# Redesigning a two-helix minibinder against a T9SS sorting domain protein

The target is a T9SS type A sorting domain-containing protein from Ignavibacteria; the sequence shown may be only one domain of it.

Target sequence: MEAEITVAGVPEGFTLGENYPNPFGGGVSGDGTGGISGDNTGTKIPFTVNETSPVKLTVYSSAGALVATLFEGTAEGGREYTITFNPREESSGVYFYRLETDKHSRTRKMLYLK

Starting binder sequence: SEEEDDAIFRELIKEVLDDLADLLRRAKASGSGGSSDRIKAEIRAIVDKLRPHGSPPEIQRLEDALDSL

Modelled complex:
């Protein structure tokens, strides 16, 4: 059994990945109509934490208004999470998603085309 | 701090402008001149909101690409 060597280049103690697809929404490909309700218009946000800890994943509009809280609770260290964001009444635009722990936070952008 | 928040905001905006440029480049290369007027209008509205934060040549390039699509 080989020990895995952890790189200590991530001072935040977590990773927050790029959402995919990006851009996302019903306007992006024209082939993403999914079912009748348009179920395939969302995006997925991946994250991990190094140690089991409370985290919060939140989406904001470009004006800074809270759009949604996608995850709030204890995340298991080392486990990959993939959280779906599927806006229903939001307009096209730039949105930000932020992962917060008790010590650090990270913000990324995503582009929604309704 | 305001300086840190401003730097993060500028970097995020630059990333969005790059995403838009890539989207428009791919749409043009596919030869899909029939993009819906709604989608073009929505992208144009986003570019208009980003204008004060992007470089003038970069914004103009996006608008030219929209006009040619």
């Amino acid at each position: 059994m080989e020990a895995e060597i952890t790189v200590a280049g991530v001072p935040e103690g977590f990773t927050l990945g790029e959402n995919y697809p990006n851009p996302f929404g019903g306007g992006v490909s024209g082939d993403g109509t999914g079912g009748i309700s348009g179920d395939n218009t969302g995006t997925k946000i991946p994250f991990t934490v190094n140690e089991t800890s409370p985290v919060k994943l939140t989406v904001y509009s470009s004006a800074g208004a809270l759009v949604a809280t996608l995850f709030e609770g204890t995340a298991e260290g080392g486990r990959e999470y993939t959280i779906t964001f599927n806006p229903r009444e939001e307009s096209s635009g730039v949105y930000f998603y932020r992962l917060e722990t008790d010590k650090h936070s990270r913000t990324r952008k995503m582009l929604y085309l309704k | 701090s305001e300086e840190e928040d401003d730097a993060i905001f500028r970097e995020l905006i630059k990333e969005v402008l790059d995403d838009l440029a890539d989207l428009l480049r791919r749409a043009k290369a596919s030869g899909s001149g029939g993009s819906s007027d709604r989608i073009k209008a929505e992208i144009r509205a986003i570019v208009d909101k980003l204008r004060p934060h992007g470089s003038p040549p970069e914004i103009q390039r996006l608008e030219d690409a929209l006009d040619s699509l």

All structures and all changes in binding described here are computed predictions, not laboratory measurements.

## Leu50→Thr

It is Leu50→Thr whose consequences for binding are reported here: binding is predicted to worsen. Leu50 lies on the binder's helix 2, where it makes only marginal contact with the target's Val94. The variant has no reliable modelled pose, so the new contacts of Thr50 cannot be read. Thr is smaller and more polar than Leu, which may suit an apolar neighbor less well, but so slight a contact does not fully explain the drop. The baseline keeps Leu50.

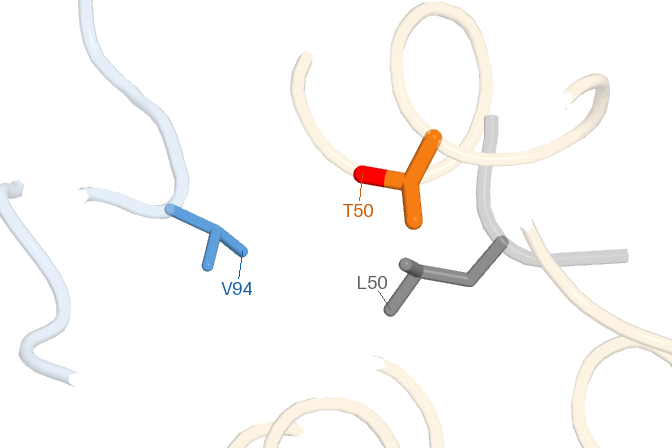
Close-up of Leu50→Thr, with the old side chain in gray, the new one in orange and the target's Val94 in blue. Here and below, any dashes link polar atoms that lie close in one sampled model; the text follows the consensus of the predictions, so the two can differ.

## Glu15→Ser/Val16→Ile

Against the baseline, Glu15→Ser/Val16→Ile is predicted to leave the binder a poorer one. Both residues sit on helix 1. In the baseline, Glu15 lies against the target's Lys109, and Val16 touches Val94 and Lys109. The model of the variant is too uncertain to show what replaces these contacts. Ser15 removes a negative charge that faces a positive one, a plausible cost, but the two mutations were made together and neither can be blamed alone. Neither is carried forward.

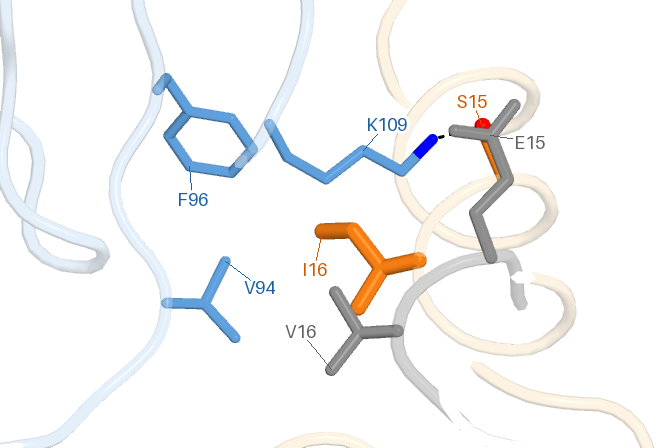
Close-up of Glu15→Ser/Val16→Ile beside the target's Val94, Phe96 and Lys109.

## Ala45→Glu

Provided Ala45→Glu is present, the binder's hold on the target is predicted to stay about the same. Position 45 is on helix 2, and neither Ala nor Glu makes a lasting contact with the target there. The one change appears nearby, where the side chain of the binder's Lys49 now hydrogen-bonds to the backbone of the target's Ser92. A residue that does not engage the target can plausibly be exchanged at little cost. The mutation is not adopted, and Ala45 stays.

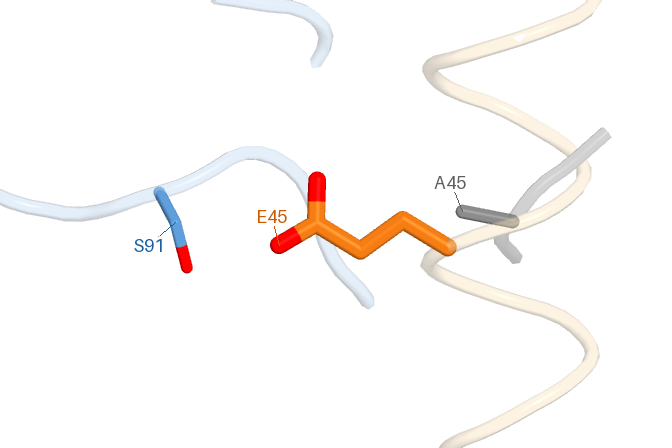
Close-up of Ala45→Glu, with the target's Ser91.

## Leu20→Met

Annotation for Leu20→Met: by prediction, probably a neutral change. Leu20, on helix 1, rests against the target's Leu111, and Met20 does the same. Elsewhere the model gains a salt bridge from the binder's Asp5 to Arg98, a contact between Ile8 and Thr107, and a hydrogen bond from the Lys49 side chain to the backbone of Ser92, yet these bring no predicted benefit. Met and Leu are both apolar and similar in size, which probably explains why the swap is tolerated. The baseline retains Leu20.

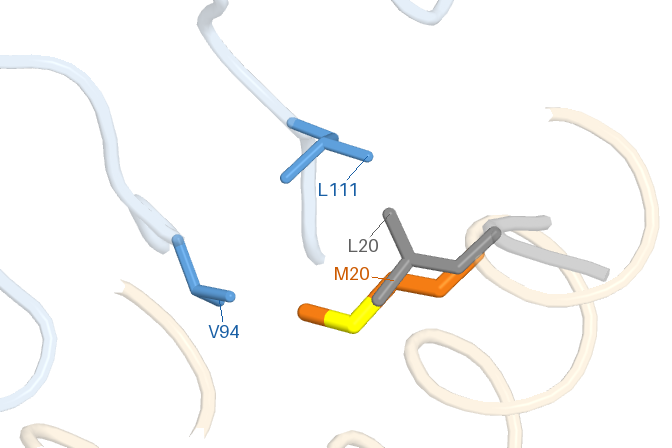
Close-up of Leu20→Met near the target's Val94 and Leu111.

## Leu12→Thr/Val16→Leu/Glu42→Leu

Once the Leu12→Thr/Val16→Leu/Glu42→Leu variant is adopted, the binder is expected to bind the target more loosely. On helix 1, Leu12 spans the target's Phe96, Thr107, Arg108 and Lys109, while Val16 touches Val94 and Lys109. On helix 2, Glu42 hydrogen-bonds to Ser92. No dependable pose shows what the new residues do. Leu42 cannot form a side-chain hydrogen bond, so that link is presumably lost, but the share of each mutation remains unknown. All three are set aside.

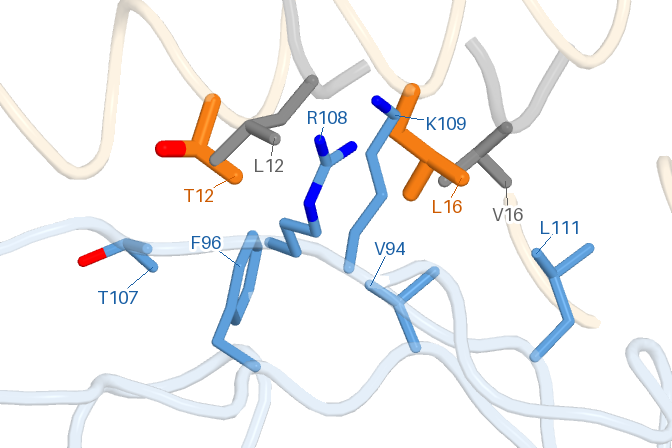
Close-up of Leu12→Thr/Val16→Leu, with the target's Val94, Phe96, Thr107, Arg108, Lys109 and Leu111.

## Ile39→Leu

It is Ile39→Leu whose consequences for binding are reported here: binding is predicted to hold. Ile39, near the start of helix 2, only grazes the target's Gly27; Leu39 instead grazes Leu113. Two contacts also appear elsewhere, Ile46 against Leu111 and the Lys49 side chain with the backbone of Ser92. The two residues are apolar isomers, so a small effect is unsurprising. The baseline is unchanged, with Ile39 in place.

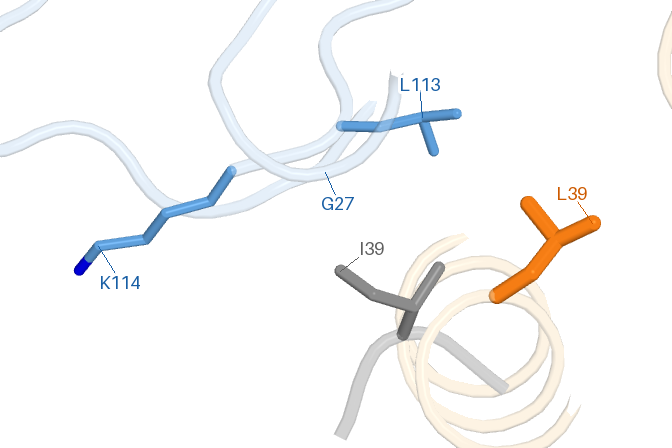
Close-up of Ile39→Leu beside the target's Gly27, Leu113 and Lys114.

## Leu12→Ala/Glu15→Tyr/Glu42→His

Against the baseline, Leu12→Ala/Glu15→Tyr/Glu42→His is predicted to leave a poorer binder. The residues replaced are Leu12, which covers the target's Phe96, Thr107, Arg108 and Lys109; Glu15, which lies against Lys109; and Glu42, which hydrogen-bonds to Ser92. The variant's own contacts are not confidently modelled. Ala is much smaller than Leu and probably covers less of the apolar surface around Phe96, though the other two mutations may matter as much. None of the three is kept.

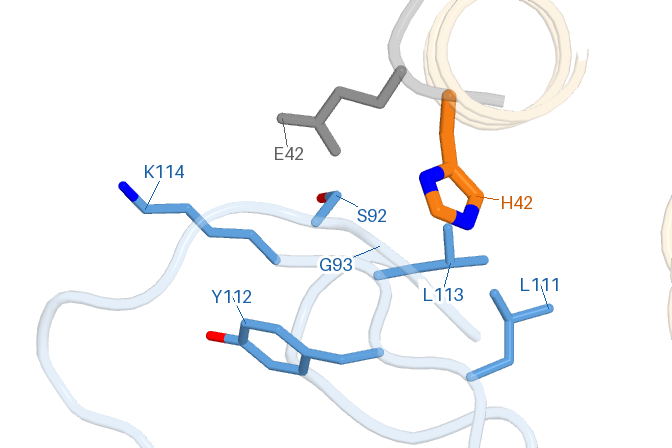
Close-up of Glu42→His, laid onto the earlier design's pose, with the target's Ser92, Gly93, Leu111, Tyr112, Leu113 and Lys114.

## Ile39→Leu/Glu42→Gln/Ile46→Asn

Provided Ile39→Leu/Glu42→Gln/Ile46→Asn is present, the binder's hold on the target is predicted to loosen. All three positions are on helix 2: Ile39 grazes the target's Gly27, Glu42 hydrogen-bonds to Ser92, and Ile46 sits against Ser92 and Gly93. The new arrangement cannot be modelled with confidence. Since Ile39→Leu alone was neutral, the loss more likely involves the other two, perhaps because Asn46 replaces an apolar side chain with a polar one. The baseline stands.

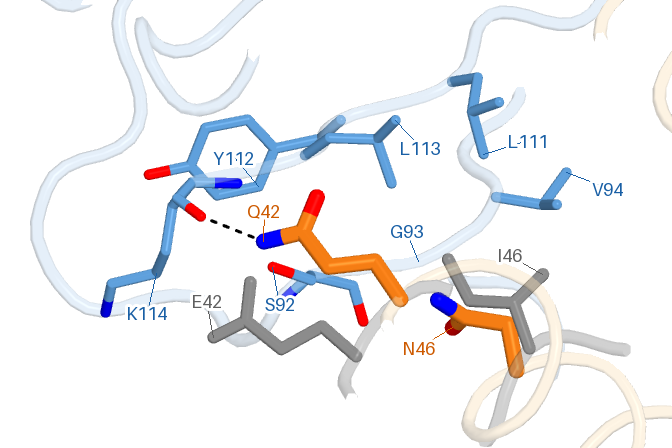
Close-up of Glu42→Gln/Ile46→Asn, with the target's Ser92, Gly93, Val94, Leu111, Tyr112, Leu113 and Lys114.

## Val16→Trp

Annotation for Val16→Trp: probably a worse binder, according to the prediction. Val16, on helix 1, touches the target's Val94 and Lys109. For Trp16 there is no trustworthy pose, so its contacts are unknown. Trp is far larger than Val, and the likeliest reading is that this part of the interface has no room for it. As a single mutation, this result belongs to position 16 alone. Val16 remains in the baseline.

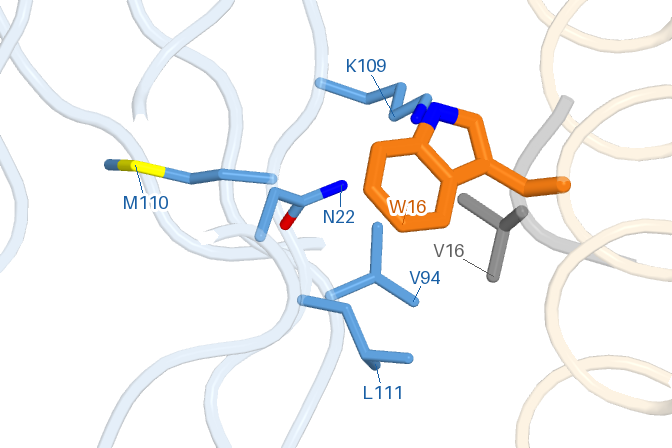
Close-up of Val16→Trp, laid onto the earlier design's pose, with the target's Asn22, Val94, Lys109, Met110 and Leu111.

## Glu3→Pro/Glu42→Ser/Ala45→Glu

Once the Glu3→Pro/Glu42→Ser/Ala45→Glu variant is adopted, the binder is predicted to bind the target more tightly. Ser42 keeps the hydrogen bond to the target's Ser92 and adds contact with Leu113. Glu45 lightly meets Ser91 and Ser92, while position 3, at the start of helix 1, touches nothing on the target before or after. Elsewhere, Asp5 gains a salt bridge with Arg98, Ile8 meets Thr107 and Phe9 meets Gly64. Ser is small and still able to hydrogen-bond, which may suit position 42. Ala45→Glu alone was neutral, but the gain cannot be divided among the three. All are carried forward into a new baseline.

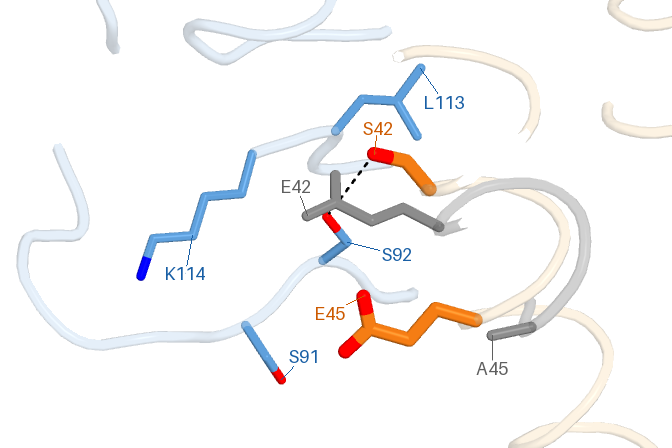
Close-up of Glu42→Ser/Ala45→Glu, with the target's Ser91, Ser92, Leu113 and Lys114.

## Asp5→Glu

It is Asp5→Glu whose consequences for binding are reported here: binding is predicted to worsen. Asp5, early in helix 1, forms a salt bridge with the target's Arg98, and Glu5 makes no stable contact in its place. Also gone are Ile8 against Thr107, Phe9 against Gly64 and the binder's Arg38 against Gly27. Both acids carry the same charge, so the extra length of Glu is the probable difficulty. Asp5 is retained.

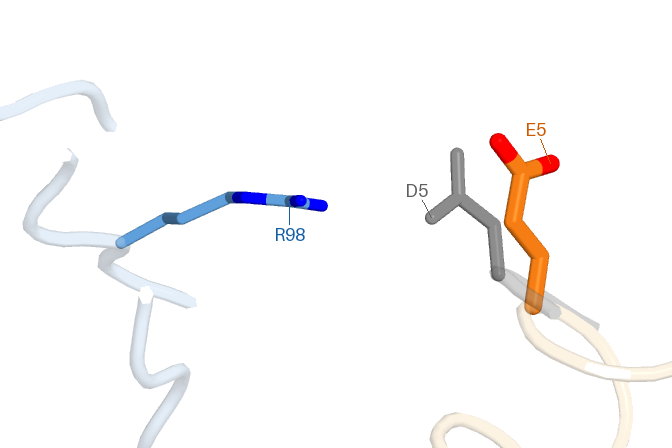
Close-up of Asp5→Glu, with the target's Arg98.

## Ile46→Val

Against the baseline, Ile46→Val is predicted to leave a better binder. Ile46, on helix 2, rests against the target's Ser92 and Gly93. Val46 keeps both contacts and adds Leu111, while the binder's Arg38 loses its contact with Gly27. Val is slightly smaller than Ile but just as apolar, and may fit more comfortably here. The mutation stands alone, so the predicted gain is its own. Val46 joins the baseline.

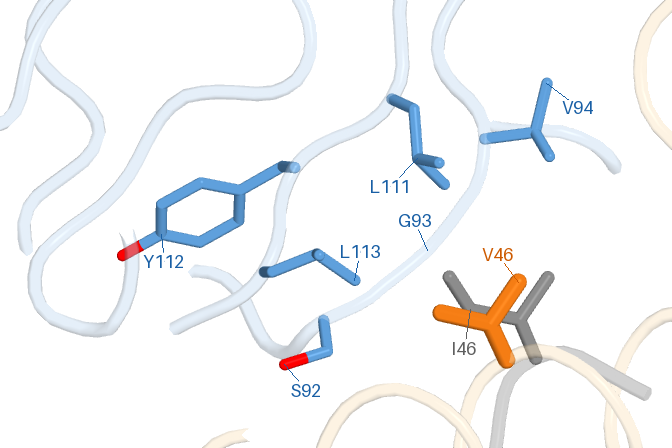
Close-up of Ile46→Val, with the target's Ser92, Gly93, Val94, Leu111, Tyr112 and Leu113.

## Ile8→Ser/Ser42→Tyr/Ile43→Tyr

Provided Ile8→Ser/Ser42→Tyr/Ile43→Tyr is present, the binder's hold on the target is predicted to loosen greatly. In the baseline, Ile8 on helix 1 touches the target's Thr107. On helix 2, Ser42 hydrogen-bonds to Ser92 and to the backbone of Lys114 while also touching Leu113, which Ile43 contacts too. The variant yields no pose worth interpreting. Two bulky Tyr side chains may crowd the area around Leu113, though the loss of Ile8 could contribute. All three are rejected.

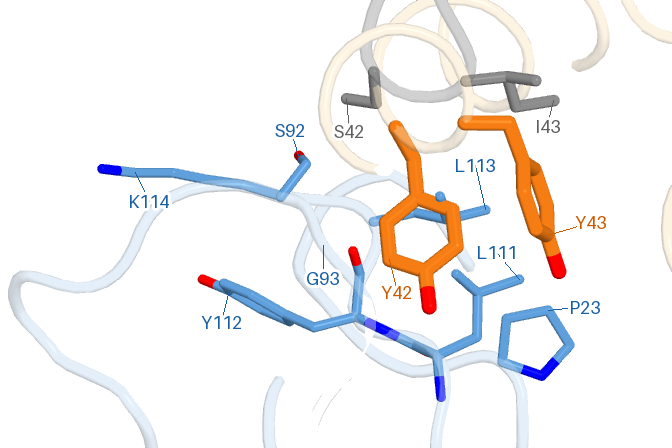
Close-up of Ser42→Tyr/Ile43→Tyr, laid onto the earlier design's pose, with the target's Pro23, Ser92, Gly93, Leu111, Tyr112, Leu113 and Lys114.

## Val16→Ser

Annotation for Val16→Ser: probably a better binder, by prediction. Ser16 still touches the target's Val94 but gives up the contact Val16 made with Lys109, and the binder's Leu20 loses Leu111. Fewer contacts do not explain a gain. One inference does fit every substitution tried here: the larger Ile, Leu and Trp all came with predicted losses, so helix 1 may pass close to the target at this point and favor a small residue. Ser16 enters the baseline.

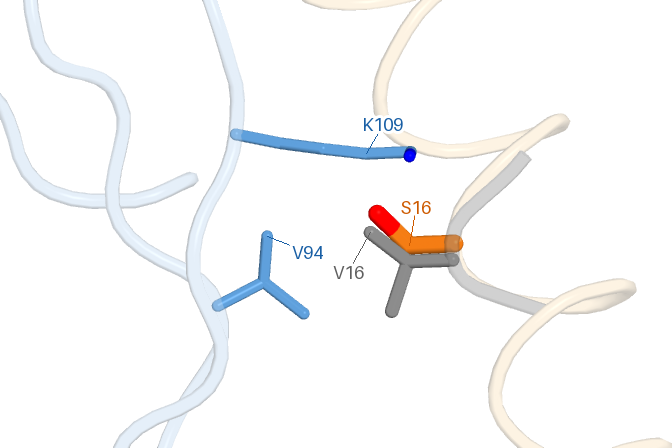
Close-up of Val16→Ser, with the target's Val94 and Lys109.

## Glu2→Ser/Ala27→Ile

Once the Glu2→Ser/Ala27→Ile variant is adopted, the binder is predicted to bind the target more tightly. Position 2 is in the loop before helix 1 and position 27 is near that helix's far end; neither touches the target before or after. Leu20 regains its contact with the target's Leu111, while Ile39 loses Gly27. These shifts hardly account for the improvement. An indirect effect through the binder's own structure is possible, and the two mutations cannot be separated. Both are carried forward.

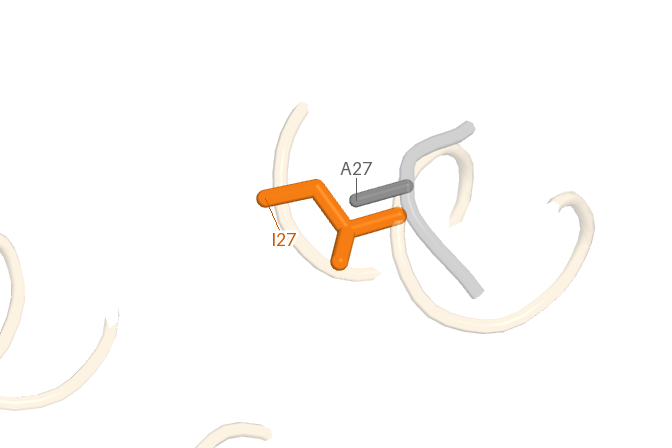
Close-up of Ala27→Ile, where no target residue is close enough to be drawn.

## Phe9→Arg

It is Phe9→Arg whose consequences for binding are reported here: binding is predicted to hold at about the same level. Phe9, on helix 1, touches the target's Tyr60, Gly64 and Phe96; Arg9 keeps only Phe96. The binder's Ile13 loses Phe96, while Ile39 regains Gly27. Arg is long enough to remain beside the aromatic ring, which may offset part of what is lost. With no predicted advantage, the mutation is not adopted, and Phe9 stays.

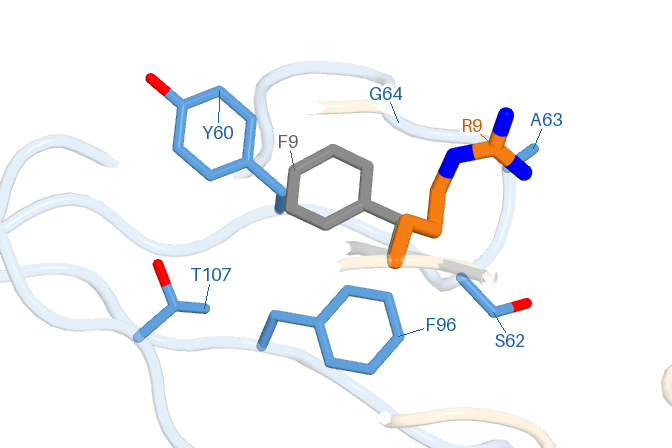
Close-up of Phe9→Arg, with the target's Tyr60, Ser62, Ala63, Gly64, Phe96 and Thr107.

## Asp19→Trp/Ile39→Ser

Against the baseline, Asp19→Trp/Ile39→Ser is predicted to leave a far poorer binder. Asp19, on helix 1, forms a salt bridge with the target's Lys109; Trp19 lies against Lys109 and Leu111 instead. On helix 2, Ile39 gives up Leu113, and the Ser39 side chain hydrogen-bonds to the backbone of Gly27. Arg38 also loses Gly26, and Ser42 loses its hydrogen bond to Ser92. Removing the negative charge opposite Lys109 is a likely cost, but the pair does not show how much each mutation contributes. Neither is kept.

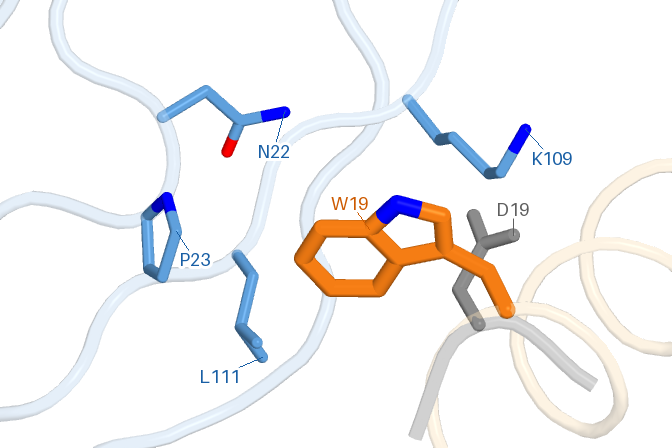
Close-up of Asp19→Trp, with the target's Asn22, Pro23, Lys109 and Leu111.

## The resulting design

The best design overall is the Glu2→Ser/Ala27→Ile variant, which also carries Glu3→Pro, Val16→Ser, Glu42→Ser, Ala45→Glu and Ile46→Val. It is predicted to bind far better than the starting design, through a confidently modelled interface.

Final binder sequence: SSPEDDAIFRELIKESLDDLADLLRRIKASGSGGSSDRIKASIREVVDKLRPHGSPPEIQRLEDALDSL

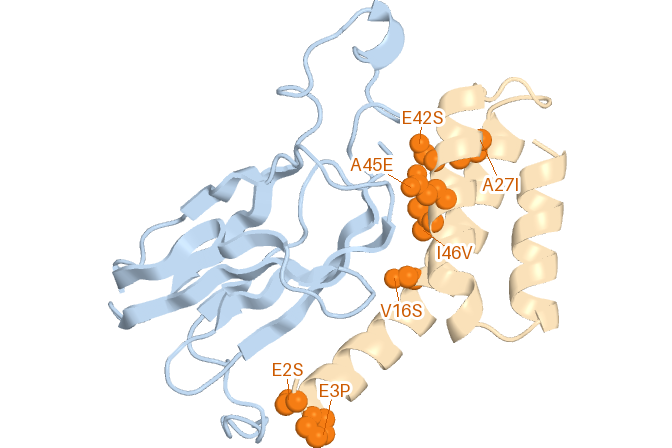
The whole final complex, with the target in pale blue, the binder in pale orange and the side chains that differ from the start as orange spheres.

## What this target wants from a binder

The predictions favor a helix 1 that combines apolar contacts with well-placed negative charge. Leu12 covers Phe96 and Thr107, and both variants that replaced it with something smaller were predicted to be worse, though always alongside other mutations. Leu20 meets Leu111, where Met serves equally well. Asp5 pairs with Arg98, and even Glu is a poor substitute. Glu15 and Asp19 both face Lys109; every variant that removed either charge lost predicted binding, again in combination. Position 16 favors a small Ser and is best kept free of larger side chains. Phe9 has more freedom, since Arg is tolerated.

On helix 2, position 42 appears to favor a small residue that can hydrogen-bond to Ser92. Ser came with a gain, whereas Leu, His, Gln and Tyr came with losses, all in combinations. Position 46 favors a compact apolar residue: Val improved on Ile by itself, while Asn appeared only in a poorer variant. Position 39 accepts Ile or Leu near Leu113, but Ser there accompanied a large loss. Ile43 also touches Leu113, and the one variant with Tyr at that position fared far worse.

The main things to avoid, then, are bulk at position 16, a lengthened acid at position 5 and, more tentatively, the loss of negative charge opposite Lys109. Contacts alone are an incomplete guide: Ser16 improved the prediction while touching less of the target, and the changes at positions 2 and 27 helped without touching it at all.